Sequence changes in a 68-residue minibinder against a bacterial 3-hydroxyacyl-CoA dehydrogenase C-terminal domain-containing protein

The starting design is a three-helix minibinder of 68 residues, modelled in complex with a 3-hydroxyacyl-CoA dehydrogenase C-terminal domain-containing protein from Bacteria; the sequence used may be one domain of that protein. Both the structures and the binding effects described here are computed, and none has been measured.

Target sequence: MRAVAFARQLKQEPVMVADGPGLVRARVVCCLINEAVSALMEGVASAEDIDKAMKLGTNYPYGPLEWADFIGLDTVLGILTGLFKEWGEDRYRPCPLLRHMVAARQLGRKTGQGFFSYNKAE
Starting design: SDEELEEERKSIFFKIIRRFLSSLAQSSGDEGKPDAYLAGEMLVEMAENSGNPEITEAVKRLAREFLS

Here is the predicted structure of the unmutated complex.
């Protein structure tokens, strides 16, 4: 086990969701992310404190907002949008903050900015 | 203090997971109930793996409250 291998496994799982038997798990994970984004938008805590709190209660090396940055906010939004169109249930309605960040091209690690800042060039 | 910071983080954690479980547990037909049940099982497994028995028991109580 290595932290790099674990992180790559988590990254791979979100990519596989649209095509594989894990659709139910991805659906649930995206709903958790959406609730975390709603808490951020409502000012419950900072993005850092939300993720630290979620790590306190789990054994994951990433909180939901870090995970969203790893997956890509556009991918999370796409999954939630598709679920909302299919089922029409408010639990799948993407948080407005998520939509605004995607529109602003703040997509996570791949753009250098999501809920957190990433600087590959240093 | 460190104790106050940890209590604040616990409060944030439970606020988010309570809202998450409540949202998934809302009556929406048969398709919504498997998601809520899966979410409860996933959260309990995660809490058990955290190694914090106080948090684990609280998560189990919340899952039972919203998903039974």
């Amino acid at each position: 086990m290595r932290a790099v291998a674990f992180a790559r496994q988590l990254k791979q799982e979100p990519v596989m969701v649209a095509d594989g038997p894990g659709l139910v798990r991805a659906r649930v994970v995206c709903c958790l992310i959406n609730e975390a984004v709603s808490a951020l938008m409502e000012g419950v805590a900072s993005a850092e404190d939300i993720d630290k709190a979620m790590k306190l209660g789990t054994n994951y090396p990433y909180g939901p907002l870090e995970w969203a940055d790893f997956i890509g906010l556009d991918t999370v939004l796409g999954i939630l949008t598709g679920l909302f169109k299919e089922w029409g249930e408010d639990r799948y309605r993407p948080c407005p903050l998520l939509r605004h960040m995607v529109a602003a091209r703040q997509l996570g690690r791949k753009t250098g900015q999501g809920f957190f800042s990433y600087n590959k060039a240093e | 203090s460190d104790e106050e910071l940890e209590e604040e983080r616990k409060s944030i954690f439970f606020k988010i997971i309570r809202r998450f479980l409540s949202s998934l547990a809302q009556s929406s037909g048969d398709e919504g109930k498997p998601d809520a049940y899966l979410a409860g099982e996933m959260l309990v497994e995660m809490a058990e793996n955290s190694g914090n028995p106080e948090i684990t028991e609280a998560v189990k109580r919340l899952a039972r409250e919203f998903l039974s």

Helix 1 of the binder supplies much of the contact. Its Ile12, Phe13 and Ile16 lie against a nonpolar stretch of the target that includes Ala39, Ala45, Ile50, Ala53, Met54 and Gly57, and Phe20 sits further along, among Val28, Cys31, Leu32 and Glu35. Arg19 forms salt bridges with target Glu35 and Glu42. On helix 2, Asp35 pairs with target Arg27, Leu38 and Met42 cover Val28, and Met46 and Ser50 reach Thr58. Ile55, on helix 3, rests on Leu56 and Gly57. Each mutant below is compared with the working design, meaning the best design up to that point.

The first mutant has leucine in place of Arg9, arginine in place of Ser23 and threonine in place of Gly29. It is predicted to stabilize the complex, and all three swaps enter the working design. Arg9, on helix 1, lies close to target Lys52, a like charge; Leu9 keeps contact with Lys52 and Ala53 and adds Asp49. Near the end of the same helix, Ser23 has little contact, whereas Arg23 forms salt bridges with Glu35 and Asp90. Thr29, in the loop after helix 1, hydrogen-bonds to Glu89. Relief of the Arg9–Lys52 repulsion probably helps, but the three swaps are not separated.

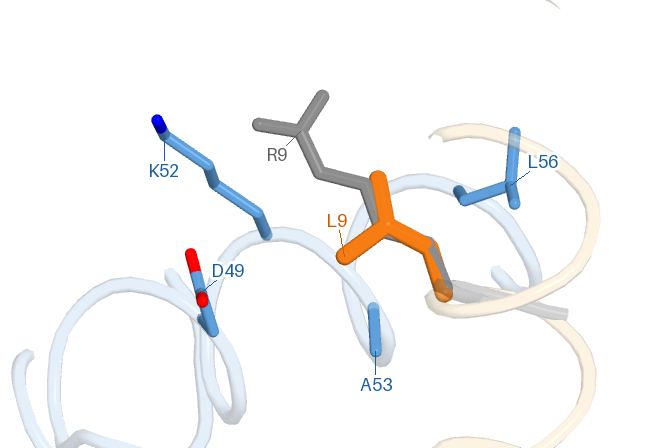
Close-up of leucine (orange) in place of Arg9 (gray), with target residues Asp49, Lys52, Ala53 and Leu56 in blue. Throughout, dashed lines are the polar contacts of just the one model drawn; the description keeps to bonds found in a majority of the models.

The next mutant carries aspartate in place of Arg19, glutamine in place of Glu31 and phenylalanine in place of Ile55. It is inferior by the score, so the working design stays as it is. Arg19 loses its salt bridges with Glu35 and Glu42, and Asp19 sits near Glu35 with the same charge. Gln31, at the start of helix 2, keeps its contact with Trp87 and gains a hydrogen bond from its own backbone to Arg91. Phe55 still covers Leu56 and Gly57. The contacts do not settle which swap is responsible.

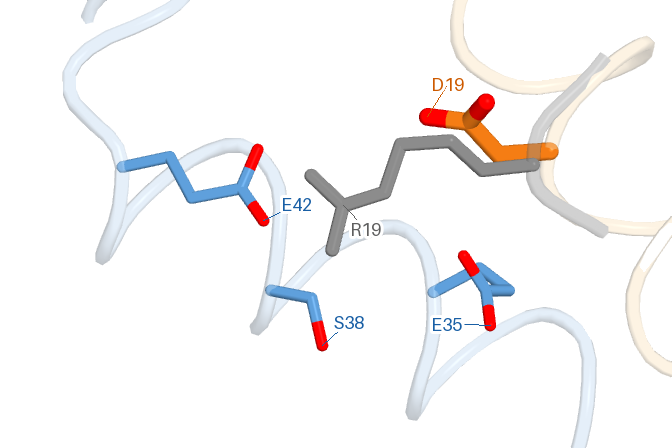
Close-up of aspartate in place of Arg19, with target residues Glu35, Ser38 and Glu42.

Another mutant places leucine in place of Phe20, valine in place of Leu38 and threonine in place of Ser50. Computed binding goes up, and the three swaps are kept. Leu20 still meets Cys31, Leu32 and Glu35 but gives up Val28, which binder Ala39 now touches. Val38 holds the same neighbors as Leu38: Val24, Arg25 and Val28. On helix 2, Ser50 meets only Thr58, while Thr50 also reaches Gly57 and Asn59. The extra methyl group of threonine may contribute, though the gain belongs to the set as a whole.

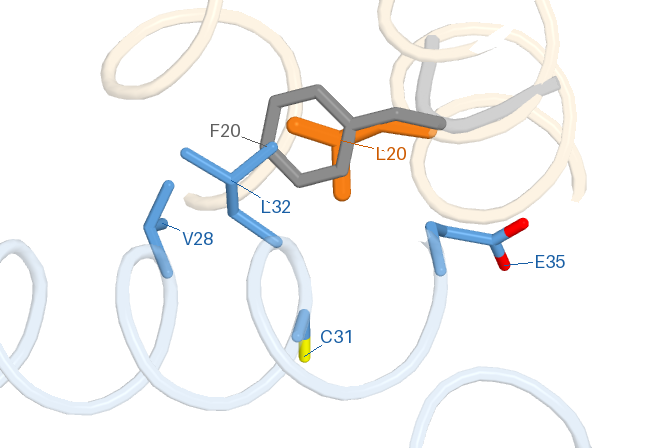
Close-up of leucine in place of Phe20, with target residues Val28, Cys31, Leu32 and Glu35.

With lysine in place of Glu6, tyrosine in place of Ile12 and asparagine in place of Ala47, the mutant is predicted to destabilize the complex by a large margin. It is not adopted. Lys6, early in helix 1, gains contact with Leu56. Tyr12 exchanges Ile50 for Val44 while keeping Ala45 and Ala53. Asn47, on helix 2, hydrogen-bonds through its side chain to the backbone of Gly57. Elsewhere, Ile16 loses Ile50, Arg23 loses its salt bridge with Asp90, and Thr50 loses Gly57. These are modest changes, and they do not fully explain so large a drop.

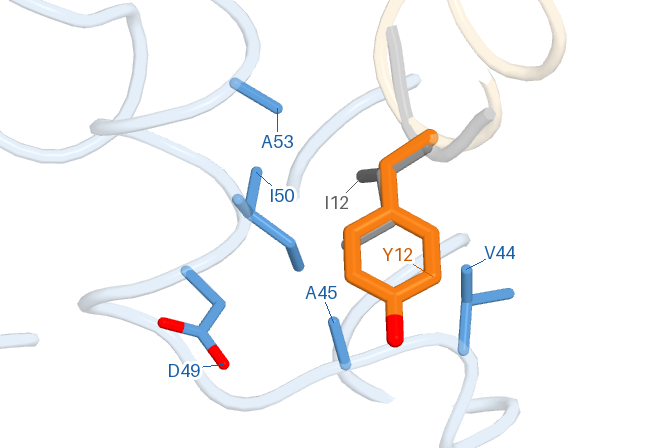
Close-up of tyrosine in place of Ile12, with target residues Val44, Ala45, Asp49, Ile50 and Ala53.

Two swaps come next: glutamate in place of Leu20 and asparagine in place of Glu31. The mutant is predicted to be severely damaging, and the working design is unchanged. Leu20 lies against Cys31, Leu32 and Glu35, and Glu31 against Trp87; with both replaced, the model no longer places the binder reliably, so no new contacts can be read. A likely reason is that Glu20 brings a negative charge to a largely nonpolar patch beside target Glu35, although Asn31 may share the blame.

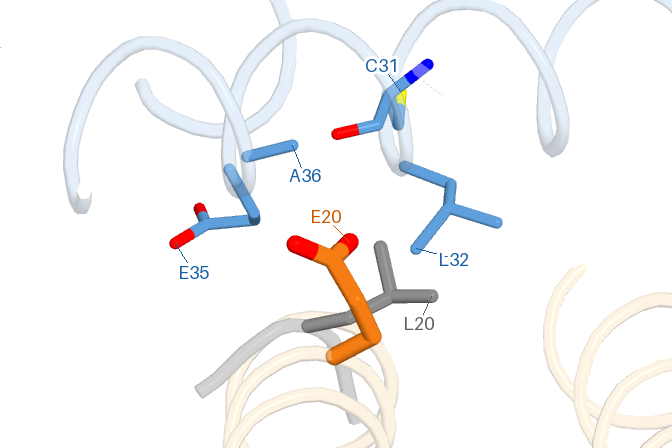
Close-up of glutamate in place of Leu20, the variant laid onto the earlier design's pose, with target residues Cys31, Leu32, Glu35 and Ala36.

A mutant with arginine in place of Glu6 and serine in place of Asn49 is predicted to be tolerated, with no real change, and it is not carried forward. Arg6 makes fuller contact with Leu56 than Glu6 does. On helix 2, Asn49 hydrogen-bonds to Asn59 through its own backbone; Ser49 retains that bond and adds one from its side chain to the backbone of Thr58. The additional contacts bring no predicted benefit.

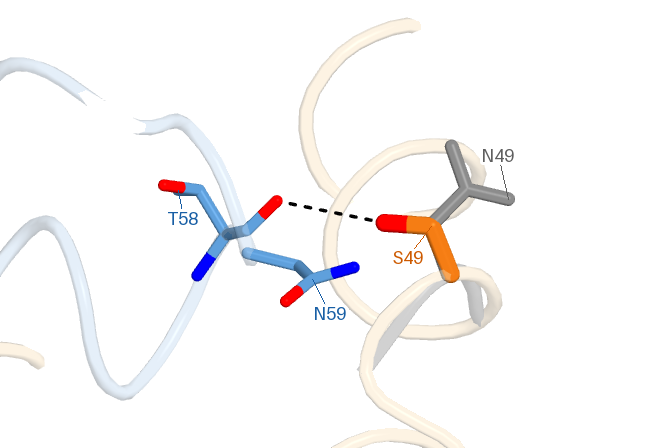
Close-up of serine in place of Asn49, with target residues Thr58 and Asn59.

Arginine in place of Met46 is paired with glycine in place of Ala58. Predicted binding is stronger, and both swaps join the working design. Met46, on helix 2, touches Thr58; Arg46 keeps that contact, adds Tyr60, and hydrogen-bonds through its side chain to the backbone of Thr58 and Asn59. Position 58, on helix 3, has no steady contact with the target before or after, but nearby Ile55 regains Leu56 and Gly57. The polar arginine probably suits the exposed backbone of this target loop better than methionine, though Gly58 cannot be ruled out as a contributor.

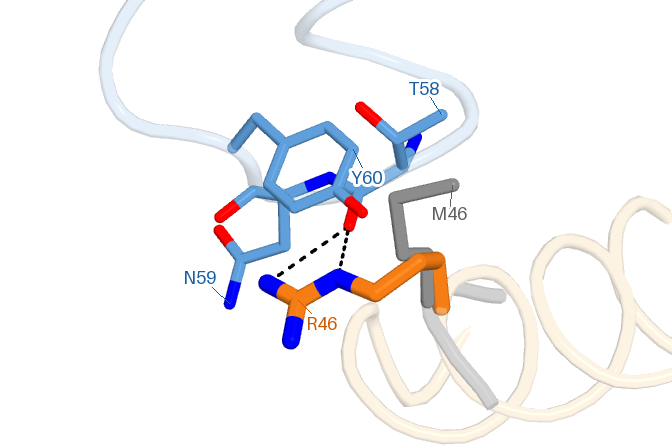
Close-up of arginine in place of Met46, with target residues Thr58, Asn59 and Tyr60.

The following mutant has histidine in place of Ser28, tyrosine in place of Glu45 and glycine in place of Ile55. Computed binding goes down sharply, and none of the swaps is retained. At loop position 28, histidine and serine alike have only slight contact with Glu89. Glu45, on helix 2, loses its salt bridge with target Arg25, and Gly55 has no side chain to cover Leu56 and Gly57. Arg46 also loses its contact with Thr58. Loss of the nonpolar Ile55 side chain is a plausible cause, but Tyr45 is not excluded.

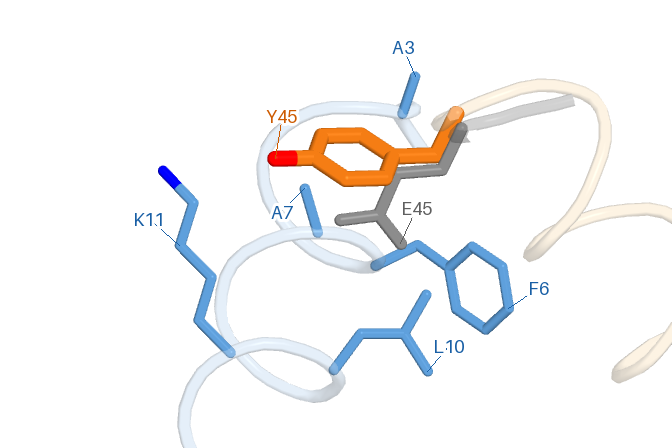
Close-up of tyrosine in place of Glu45, the old binder laid onto the new pose, with target residues Ala3, Phe6, Ala7, Leu10 and Lys11.

Glutamate in place of Arg19 and arginine in place of Asp30 make up another mutant. It scores level with the working design, which stays as it is. Glu19 gives up the salt bridges with Glu35 and Glu42 and lies near Glu35, a like charge, yet the predicted cost is negligible. Position 30, at the start of helix 2, has no steady target contact with either residue. The contacts alone would suggest a penalty, so they do not explain this result.

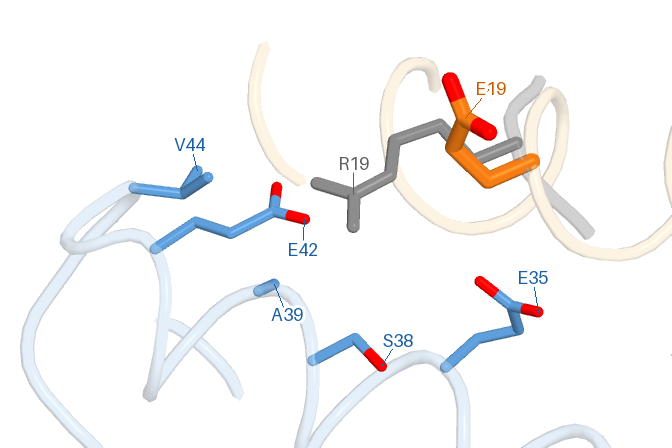
Close-up of glutamate in place of Arg19, with target residues Glu35, Ser38, Ala39, Glu42 and Val44.

Tyrosine in place of Ile12 returns, now with tyrosine in place of Thr29. This pair is predicted to be tolerated, neither better nor worse, and is not adopted. Tyr12 again exchanges Ile50 for Val44 and keeps Ala45 and Ala53. In the loop, Tyr29 retains the backbone hydrogen bond to Glu89 and adds contact with Trp87. Since Tyr12 is acceptable here, it is unlikely to account alone for the earlier large loss alongside Lys6 and Asn47.

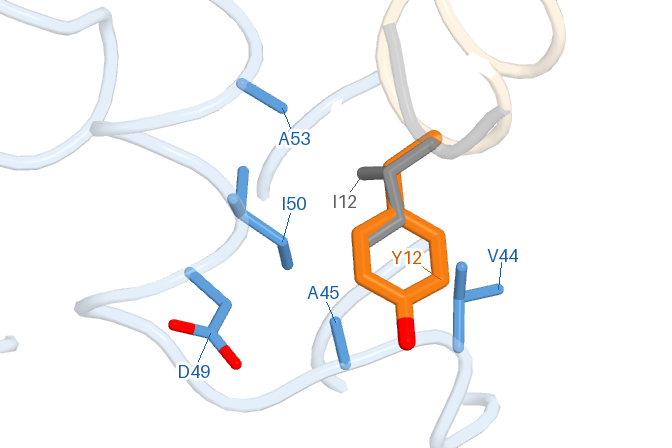
Close-up of tyrosine in place of Ile12, with target residues Val44, Ala45, Asp49, Ile50 and Ala53.

In the next mutant, leucine stands in place of Lys10 and valine in place of Arg46. Predicted binding is weaker, and the working design keeps both original residues. Leu10, on helix 1, gains contact with Leu56. Val46 still touches Thr58 and Tyr60 but cannot make the side-chain hydrogen bonds that Arg46 makes to the backbone of Thr58 and Asn59. Thr50 also loses Gly57. The missing hydrogen bonds are the likelier reason, although Leu10 was changed at the same time.

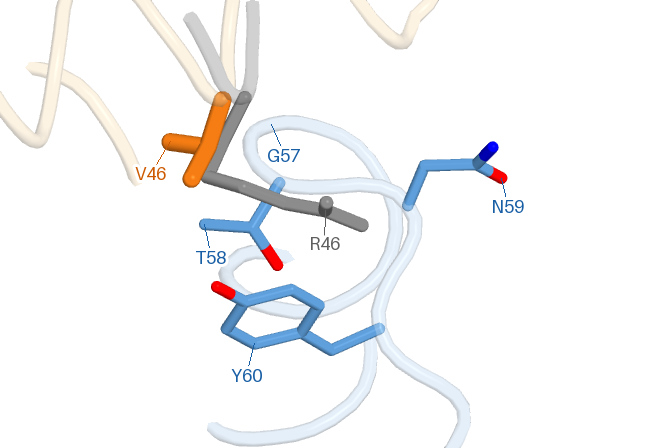
Close-up of valine in place of Arg46, with target residues Gly57, Thr58, Asn59 and Tyr60.

Tyrosine in place of Phe13 and glycine in place of Ser27 give a mutant that is no better and no worse by the score. Neither swap is kept. Tyr13 holds Ala53, Met54 and Gly57 as Phe13 does, and its side chain adds a hydrogen bond to the backbone of Gly57. In the loop, Ser27 hydrogen-bonds to Glu89 and Arg91, and Gly27 loses both bonds. The gain and the loss may offset each other.

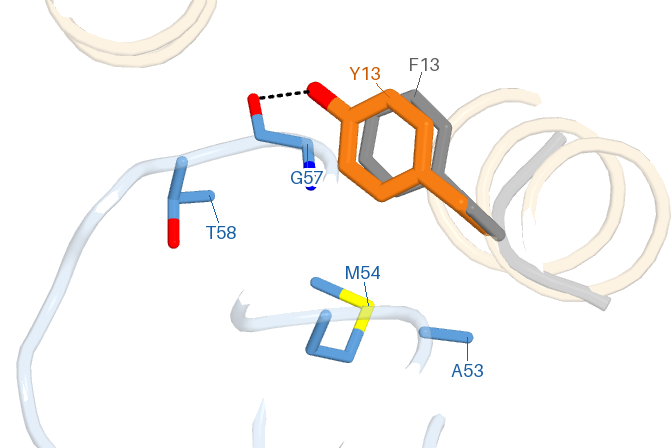
Close-up of tyrosine in place of Phe13, with target residues Ala53, Met54, Gly57 and Thr58.

Arginine in place of Asp35 and glutamate in place of Met42, both on helix 2, come together next. The mutant is predicted to be damaging, and it is set aside. Asp35 forms salt bridges with target Arg27 and Arg91 and a hydrogen bond to Tyr92; Arg35 loses these and lies beside Arg27 with the same charge. Glu42 leaves Val28 for Val24 and hydrogen-bonds to Tyr60. Charge repulsion at Arg27 probably contributes, but the share due to Glu42 is unknown.

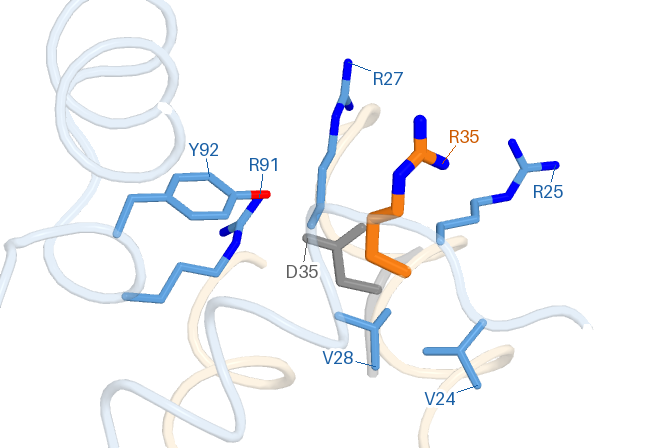
Close-up of arginine in place of Asp35, with target residues Val24, Arg25, Arg27, Val28, Arg91 and Tyr92.

A mutant with leucine in place of Asp30 and isoleucine in place of Val38 is predicted to be tolerated, without a meaningful shift, and the working design stands. Leu30 has no steady target contact, as with Asp30. Ile38, in the middle of helix 2, meets Val24 and Val28 just as Val38 does. One branched nonpolar side chain replaces another here, which fits the flat result.

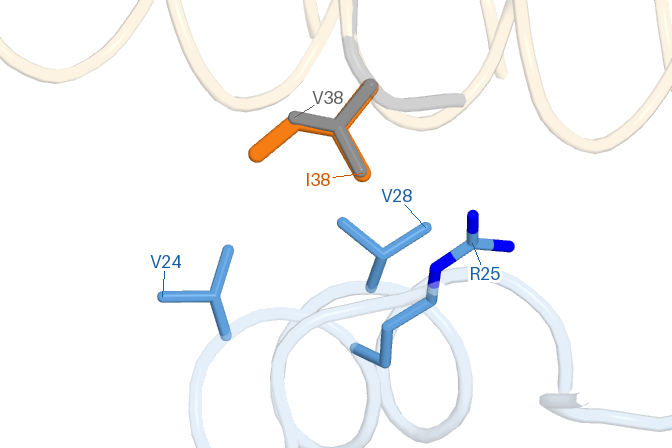
Close-up of isoleucine in place of Val38, with target residues Val24, Arg25 and Val28.

Isoleucine in place of Glu6 is tested with phenylalanine in place of Leu20, which restores the starting residue at position 20. Computed binding is essentially unchanged, and Glu6 and Leu20 remain. Ile6 has only marginal contact with Leu56, like Glu6. Phe20 covers Cys31, Leu32 and Glu35, the same residues as Leu20. Both are nonpolar, which may be what matters most at this position.

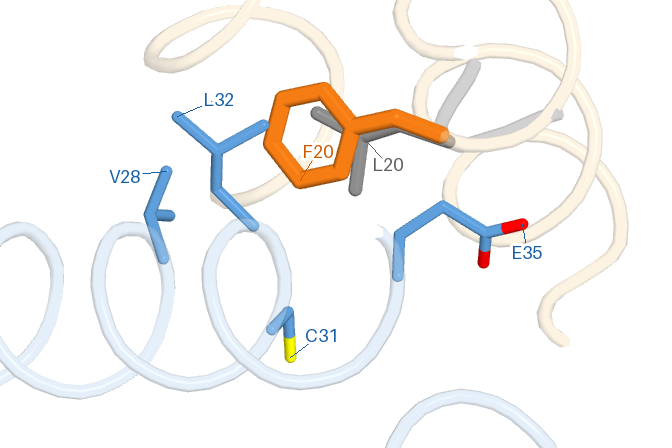
Close-up of phenylalanine in place of Leu20, with target residues Val28, Cys31, Leu32 and Glu35.

Proline in place of Asp30 and glutamine in place of Glu54 form the next pair. The mutant is predicted to be neutral, and neither swap is adopted. Position 30, at the start of helix 2, and position 54, on helix 3, have no steady target contact before or after. The absence of contact is consistent with the lack of effect.

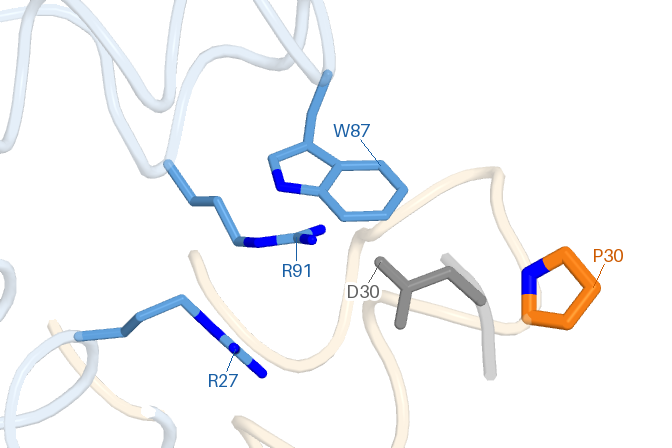
Close-up of proline in place of Asp30, with target residues Arg27, Trp87 and Arg91.

Tyrosine in place of Pro34 and leucine in place of Asp35 alter two neighbors on helix 2. The pair is predicted to be advantageous, and both swaps enter the working design. Pro34 has no steady contact, whereas Tyr34 meets Val24. Asp35 loses its salt bridges with Arg27 and Arg91, but Leu35 touches Val24, Arg27, Val28 and Tyr92, and binder Glu31 now forms a salt bridge with Arg27. Broader nonpolar contact may outweigh the lost charge pairing; the two swaps are not separated.

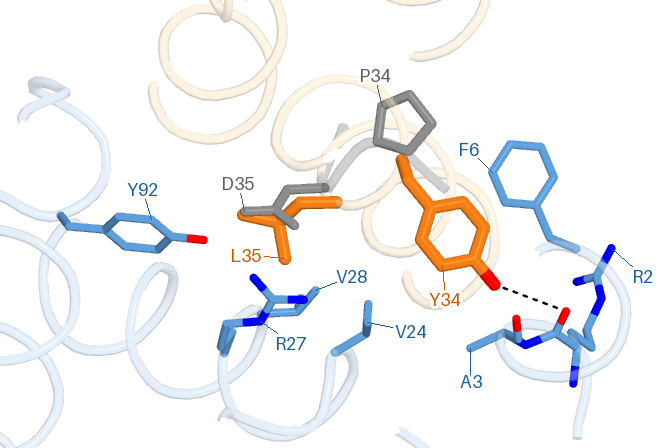
Close-up of leucine in place of Asp35 and tyrosine in place of Pro34, the old binder laid onto the new pose, with target residues Arg2, Ala3, Phe6, Val24, Arg27, Val28 and Tyr92.

Asparagine in place of Ser28 and lysine in place of Tyr34 come next. This mutant performs about as well as the working design by the score and is not carried forward. Asn28 loses the hydrogen bond to Glu89. Lys34 gives up Val24 and has only slight contact with target Asp19, while Glu45 gains a salt bridge with Arg25. The contact between Tyr34 and Val24 therefore appears dispensable in the prediction.

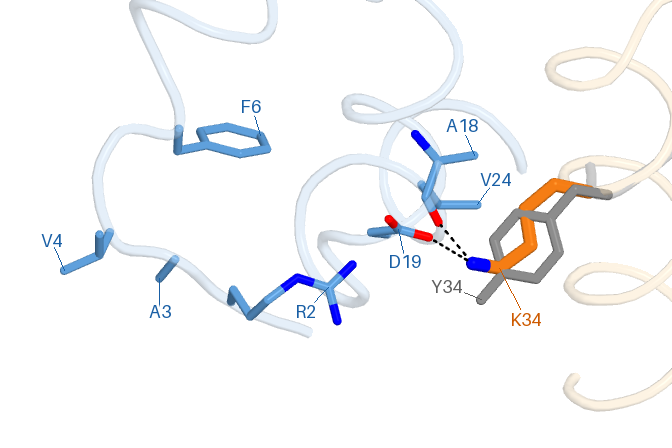
Close-up of lysine in place of Tyr34, with target residues Arg2, Ala3, Val4, Phe6, Ala18, Asp19 and Val24.

Leucine in place of Glu6 is combined with methionine in place of Tyr34. The mutant is predicted to be tolerated, with no clear gain, and the working design is retained. Leu6 makes fuller contact with Leu56 than Glu6 does, and Met34 touches Val24 as Tyr34 does. One nonpolar contact at position 34 appears to serve about as well as the other.

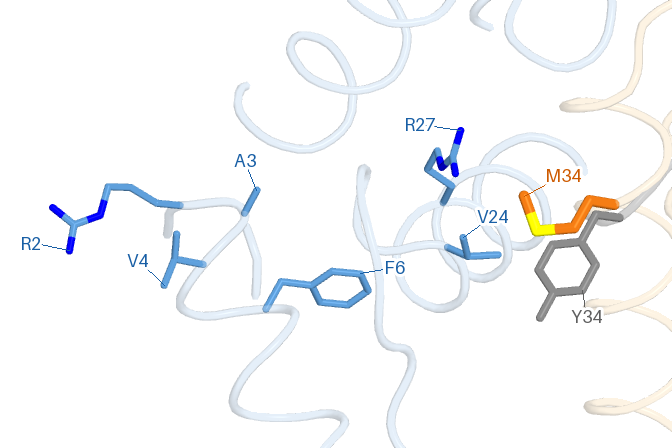
Close-up of methionine in place of Tyr34, with target residues Arg2, Ala3, Val4, Phe6, Val24 and Arg27.

The best design overall is thus the one that gained Tyr34 and Leu35. It also carries Leu9, Leu20, Arg23, Thr29, Val38, Arg46, Thr50 and Gly58, and its predicted binding is much stronger than that of the starting design.

Final design: SDEELEEELKSIFFKIIRRLLSRLAQSSTDEGKYLAYVAGEMLVERAENTGNPEITEGVKRLAREFLS

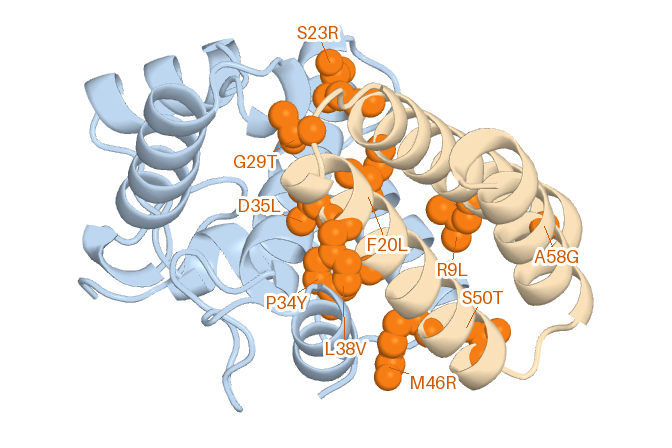
The whole final complex, with the target in pale blue, the binder in pale orange, and the side chains that differ from the start as orange spheres.

Taken together, the predictions favor a binder whose first helix presents a nonpolar face to this target. Position 20 accepts leucine or phenylalanine against Cys31 and Leu32, while glutamate appears only in a mutant with a large predicted loss. Position 12 accepts isoleucine or tyrosine, and position 13 phenylalanine or tyrosine. Leucine at position 9 is favored over arginine near Lys52, though only as part of a set. On helix 2, position 38 suits valine, leucine or isoleucine beside Val24 and Val28. Position 35 appears to want leucine next to Arg27; aspartate serves less well, and arginine, a like charge, is best avoided, with the caution that each comparison includes a second swap. At position 46, a side chain that can hydrogen-bond to the backbone of Thr58 and Asn59 is favored, and arginine outranks both methionine and valine in paired tests. Isoleucine at position 55 is worth keeping over Leu56 and Gly57, since glycine and phenylalanine appear only in weaker mutants, and alanine at position 47 is safer than asparagine on similarly indirect evidence. Salt bridges deserve less trust: Arg19 can become glutamate at no predicted cost. Positions 6, 30 and 34 tolerate varied side chains, so they offer room for other design needs but little expected gain in binding.